# Interface edits in a nanobody against a clostridial single-stranded DNA-binding protein

The target was single-stranded DNA-binding protein from Clostridia.

Target: MNNVSLVGRLAGDPGLRYTEGGTALAGFVLAVDRPYTDENGEKEVEFIKIVAFGKVGEACAKYLSKGRRVGVGGSLRTARWQGEDGRSRQRVEVVARMVEFLDGKHRYEQNANEENEGSESNG

Starting nanobody, numbered sequentially: QVQLVESGGGSVQAGGSLRLSCAASGQFSRIKAVGWFRQAPGKEREGVAALDTDYGITYYADSVKGRFTVSLDNAKNTVYLQMNSLKPEDTALYYCAATLDDPKFYLRPSEYKYWGQGTQVTVSA

Co-folded model of the target and the binder:
Amino acid sequence: MNNVSLVGRLAGDPGLRYTEGGTALAGFVLAVDRPYTDENGEKEVEFIKIVAFGKVGEACAKYLSKGRRVGVGGSLRTARWQGEDGRSRQRVEVVARMVEFLDGKHRYEQNANEENEGSESNG
Amino acid sequence: QVQLVESGGGSVQAGGSLRLSCAASGQFSRIKAVGWFRQAPGKEREGVAALDTDYGITYYADSVKGRFTVSLDNAKNTVYLQMNSLKPEDTALYYCAATLDDPKFYLRPSEYKYWGQGTQVTVSA
Repeated sequence: MNNVSLVGRLAGDPGLRYTEGGTALAGFVLAVDRPYTDENGEKEVEFIKIVAFGKVGEACAKYLSKGRRVGVGGSLRTARWQGEDGRSRQRVEVVARMVEFLDGKHRYEQNANEENEGSESNG
Repeated sequence: QVQLVESGGGSVQAGGSLRLSCAASGQFSRIKAVGWFRQAPGKEREGVAALDTDYGITYYADSVKGRFTVSLDNAKNTVYLQMNSLKPEDTALYYCAATLDDPKFYLRPSEYKYWGQGTQVTVSA
């Protein structure tokens, strides 16, 4: 069994790419608060990379931006590559099957920033 | 090895726009992140904007959010920084930087190994 459930806010704006087969591949980083505070009374935050394919991915890239609150359901996977020193590196990611948008305030898709992506980031 | 070449700097009046380019060559397919950094005289180098190359996730310094856009053209192995609504405070030497490892903090200069030589941006009042 490989299931993950997370609630958090986007730490950056989502990216969107397409595979050679034309499938959407979106990514974002979710900032998830840890349940306890540290010695200084500050919350610790986990940064979890989320990957979403297809229609789920396209919706995330279209409607989400830094600071948006979402719920993510999915499974863990490992991404691997060679680092600067030639050694293998790995990162655990969540492949999202579901992303639920949790902000109570509506963000309208038709405002000017969607037509001019550089004019209003996070907007 | 990764080589980075910036272009597109120059002088502009406040409120104007510039587009910086960073052409990457060498082991481009292994780059994990590219960032734009700037350094004004007498100041420490600071992160401006960055993206990861796996998924295109972007990060911006608060001082440029809403005005600057970082993007990647995979076909040309080129990263761009579109700078709009420029202010005199944006005057600096701008650097492109890359790393083959996942940064923990994408706007931190110490996370990046490969650096361009920089391109000057001057914004007059």

All structures and outcomes were computational predictions assessed at the interface, not measurements.

## Mutant 1

Once Thr53 to Glu and Tyr55 to Ser (CDR2) were introduced with Asp101 to Ser and Tyr106 to Pro (CDR3), predicted binding became far weaker. The binder could no longer be placed reliably. In the template (the best design so far), Tyr55 had lain across target Leu25, Gly27 and Val51, and Asp101 had paired with target Arg89. Either loss may have mattered, but neither was isolated.

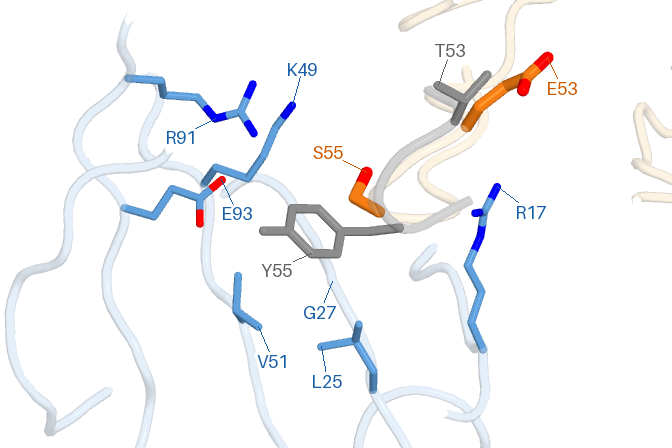
Tyr55 to Ser and Thr53 to Glu overlaid on the template pose, with old side chains gray, new ones orange and target residues, including Arg17 and Val51, blue. The close-ups each come from a single predicted structure, whose polar contacts are dashed; only those that persist from model to model count as bonds in the text.

## Mutant 2

Grafting Asp102 to Trp onto the template's CDR3 greatly loosened its predicted grip. Aspartate had rested against target Trp81 and formed a salt bridge with target Arg91. No dependable pose remained, suggesting that this template could not accommodate the lost charge or added bulk.

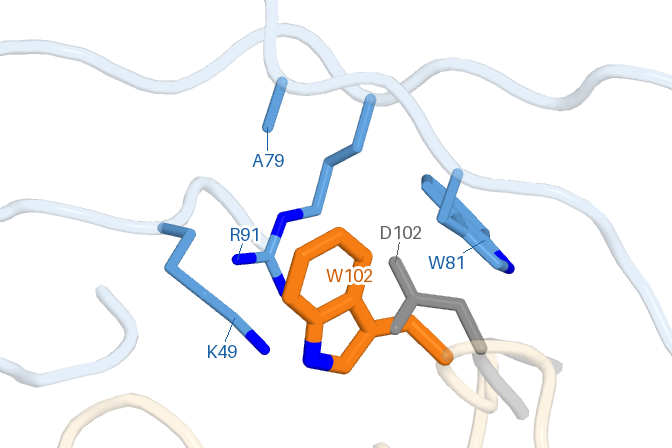
Asp102 to Trp beside target Trp81 and Arg91.

## Mutant 3

For Lys32 to Ile (CDR1) with Asp52 to Trp, Tyr55 to Lys and Ile57 to Tyr (CDR2), the prediction was a large loss in affinity. No convincing complex emerged. All three original CDR2 residues had contacted target Lys49, so removing an acid and adding a base there may have been unfavorable.

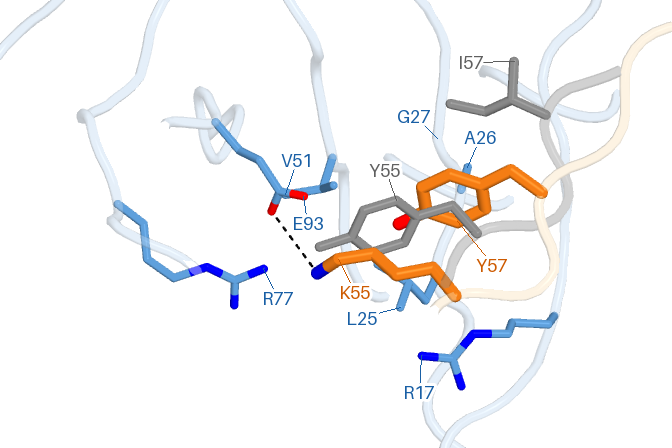
Tyr55 to Lys and Ile57 to Tyr near target Leu25, Gly27 and Glu93.

## Mutant 4

With Tyr114 to Ile in CDR3, modelled binding became neither tighter nor weaker, and the template was retained. Tyrosine had leaned on target Glu84, whereas isoleucine made no consistent contact, so that packing appeared dispensable.

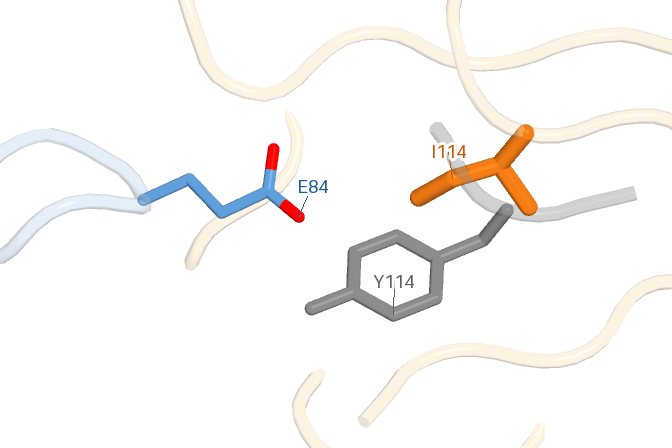
Tyr114 to Ile with target Glu84.

## Mutant 5

Placing Asp52 to Leu in CDR2 sharply loosened the computed grip. The salt bridge to target Lys49 was removed, and the pose became uncertain. Because leucine is similar in size to aspartate but nonpolar, the carboxylate was probably what mattered.

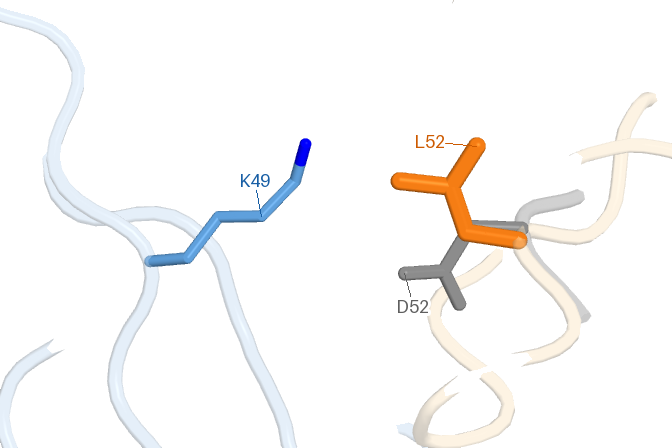
Asp52 to Leu with target Lys49.

## Mutant 6

Ile57 to Leu in CDR2 gave a predicted loss in affinity. Leucine still touched target Gly27 and Phe28 but no longer Lys49, and binder Thr58 lost its backbone hydrogen bond to target Asp13. The altered branching may have displaced the neighboring backbone.

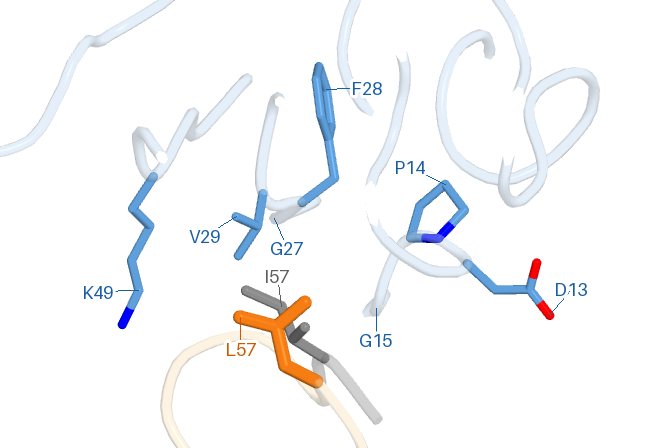
Ile57 to Leu near target Gly27, Phe28 and Lys49.

## Mutant 7

After Asp54 to Glu in CDR2, predicted binding was about the same, and the edit was not kept. Glutamate preserved the salt bridge to target Arg91 but approached the like-charged target Glu93. Binder Lys113 lost its bridge to target Glu84 at no evident net cost.

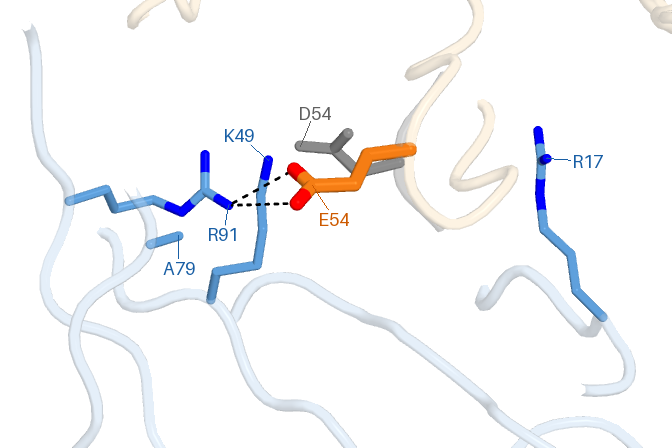
Asp54 to Glu near target Lys49 and Arg91.

## Mutant 8

Grafting Lys32 to Ile (CDR1) with Asp52 to Gln, Asp54 to Gln and Tyr59 to Ala (CDR2) onto the template loosened its modelled grip. The pose shifted, and Gln54 settled against target Arg17. The edited positions gave up salt bridges to target Lys49 and Arg91 and packing against target Trp81 and Gly12. Neutral amides plausibly suited this basic surface less well than acids.

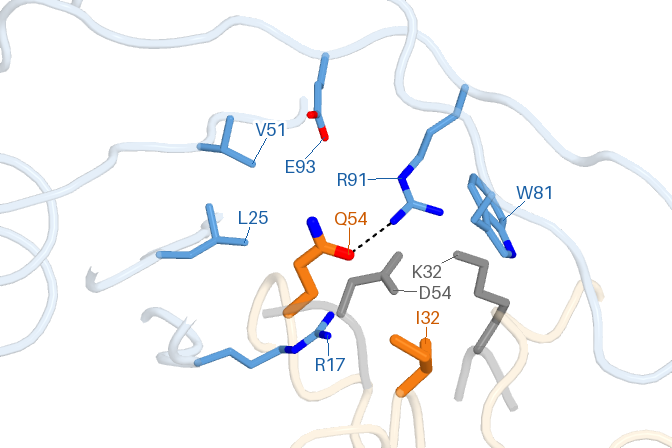
Asp54 to Gln and Lys32 to Ile with target Arg17, Trp81 and Arg91.

## Mutant 9

The prediction for Gly56 to Glu in CDR2 was a gain in affinity, and this mutant became the template. Both residues only grazed target Pro14, Gly15 and Arg17, so the contacts did not explain the gain. Longer-range attraction to the basic surface was one possibility.

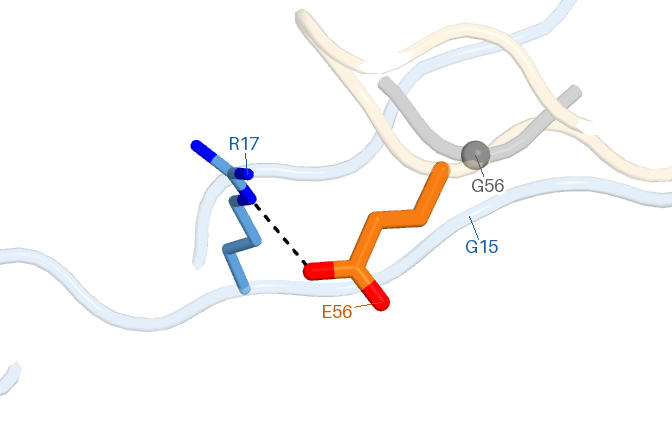
Gly56 to Glu beside target Gly15 and Arg17.

## Mutant 10

Once Thr58 to Asn was introduced in CDR2, predicted binding became weaker. The backbone hydrogen bond with target Asp13 persisted, leaving no explanation in the contacts. Asparagine may have supported an extended backbone less well.

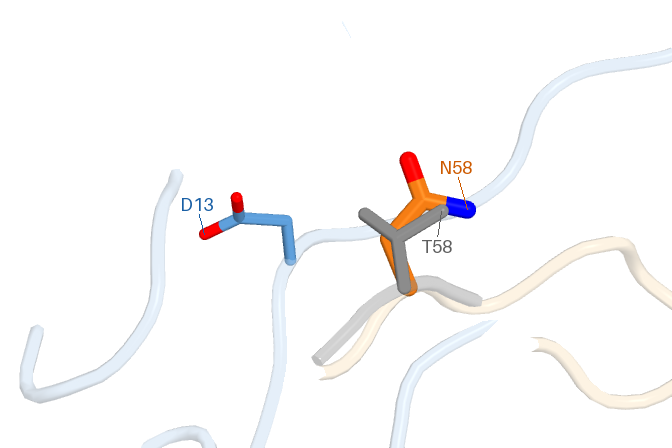
Thr58 to Asn with target Asp13.

## Mutant 11

Grafting Thr58 to Leu (CDR2) with Leu100 to Phe, Asp102 to Trp and Tyr114 to Arg (CDR3) onto the template greatly improved its predicted grip. All four edits were carried forward.

The pose shifted, and the backbone at binder position 58 switched its hydrogen bond from target Asp13 to Leu16. Trp102 replaced the aspartate's salt bridges with packing against target Lys49, Ala79, Arg91 and Glu93; long charged side chains offer aliphatic stems on which an indole can rest. Arg114 gained a salt bridge to target Glu84, while Phe100 kept leucine's contacts with target Trp81 and Glu84.

No single edit could be credited. Since Asp102 to Trp alone had fared badly in mutant 2, its fit apparently depended on the accompanying edits or on binder Glu56.

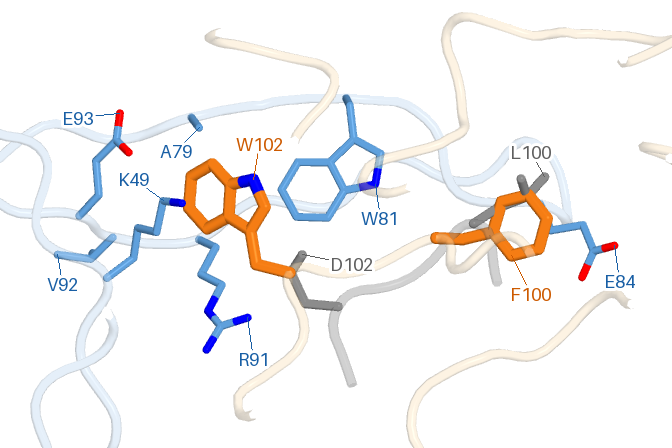
Asp102 to Trp and Leu100 to Phe with target Lys49, Trp81, Glu84 and Arg91.

## Mutant 12

For Trp102 to Arg in CDR3, the computed result was a large loss in affinity. No reliable pose was found. The edit removed the indole and probably brought a repulsive charge toward target Lys49 and Arg91.

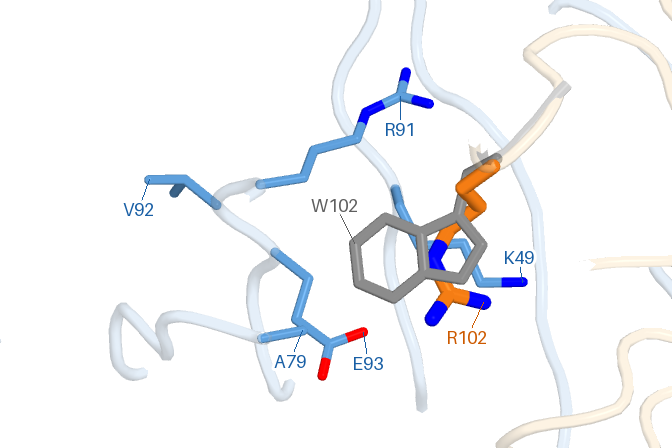
Trp102 to Arg overlaid on the template pose, with target Lys49 and Arg91.

## Mutant 13

Once Asp52 to Arg and Tyr55 to Arg (CDR2) were combined with Asp101 to Glu and Tyr106 to Ser (CDR3), modelled binding became far weaker. The complex was poorly defined. Asp52 and Tyr106 had both bonded to target Lys49, and Asp101 to target Arg91. Repulsion between the new arginines and this basic patch was a plausible contributor.

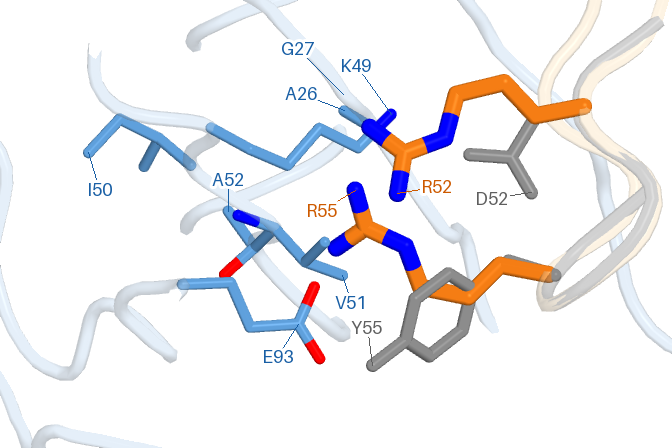
Tyr55 to Arg and Asp52 to Arg overlaid on the template pose, with target Lys49, Val51 and Glu93.

## Mutant 14

Adding Tyr55 to Phe and Tyr59 to Met (CDR2) with Trp102 to Tyr and Phe105 to Leu (CDR3) greatly loosened the predicted grip. No trustworthy pose resulted. The tyrosines had hydrogen-bonded to target Glu93 and Lys49, respectively, and Phe105 had rested on target Ala11 and Phe47. The missing hydroxyls, the reduced aromatic surface or both could have been responsible.

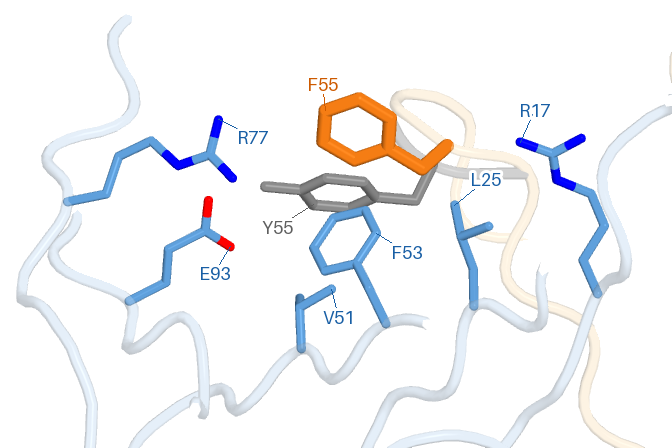
Tyr55 to Phe overlaid on the template pose, with target Leu25, Val51 and Glu93.

## Mutant 15

Glu56 to Phe, Ile57 to Trp, Leu58 to Ile and Tyr59 to Leu together gave a large predicted loss in affinity. The binder's placement became uncertain. This CDR2 segment had run along target Pro14 to Arg17, with Ile57 close against target Gly15 and Gly27, where tryptophan may have lacked room.

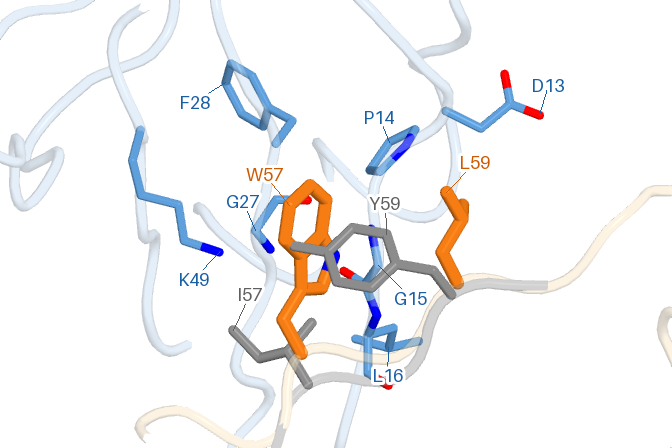
Ile57 to Trp and Tyr59 to Leu overlaid on the template pose, with target Pro14, Gly15 and Gly27.

## Mutant 16

With Lys104 to Tyr in CDR3, computed binding became weaker. Tyrosine kept the contact with target Phe47 and also reached target Val29 and Arg91. However, binder Arg30 lost packing against target Gln82 and Gly83, as did binder Tyr59 against target Gly27. The ring may have gained local contacts at the expense of the overall fit.

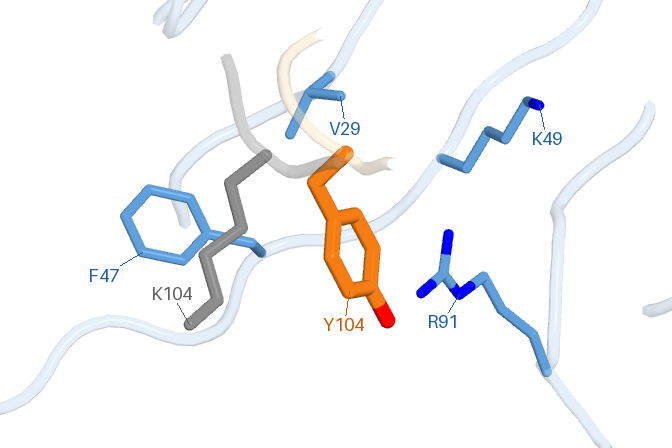
Lys104 to Tyr with target Val29, Phe47 and Arg91.

## Mutant 17

Grafting Arg108 to Glu onto CDR3 improved the predicted grip, and the edit was kept. Neither residue touched the target consistently, so the effect was presumably indirect, perhaps through better charge complementarity. Elsewhere, new salt bridges joined binder Asp54 to target Lys49 and binder framework Lys65 to target Asp13.

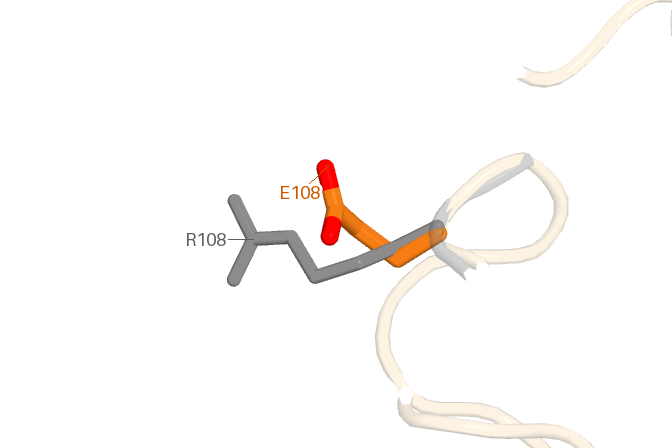
Arg108 to Glu, with no target residue near enough to be drawn.

## Final design and target preferences

Mutant 17 was the best design, with predicted binding far stronger than at the start. It carried Gly56 to Glu, Thr58 to Leu, Leu100 to Phe, Asp102 to Trp, Arg108 to Glu and Tyr114 to Arg.

Final nanobody: QVQLVESGGGSVQAGGSLRLSCAASGQFSRIKAVGWFRQAPGKEREGVAALDTDYEILYYADSVKGRFTVSLDNAKNTVYLQMNSLKPEDTALYYCAATFDWPKFYLEPSEYKRWGQGTQVTVSA

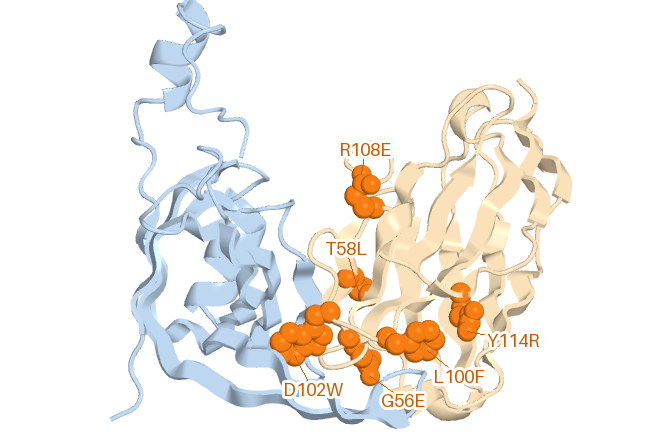
The final complex, with the target pale blue, the binder pale orange and side chains differing from the start as orange spheres.

The predictions favored an interface carried by CDR2 and CDR3, with acids facing the target's basic patch. Binder Asp52 and Asp54 paired with target Lys49, and binder Asp101 with target Arg89 and Arg91. Glutamates at binder positions 56 and 108 helped with little or no direct contact, while binder Lys65 and Arg114 met target acids.

The favored packing placed binder Tyr55 on target Leu25 and Val51, with its hydroxyl bonded to target Glu93. Binder Ile57 and Tyr59 lay over target Gly15 and Gly27, flanking the backbone bond from binder Leu58 to target Leu16. In CDR3, Phe105 covered target Phe47, and Trp102 lay against target Lys49 and Arg91, although tryptophan was favored there only alongside other edits.

The predictions disfavored removing the acid at binder position 52, as well as leucine at 57, asparagine at 58, arginine at 102 and tyrosine at 104. Every mutant that replaced binder Tyr55 also fared far worse, though each carried other edits too.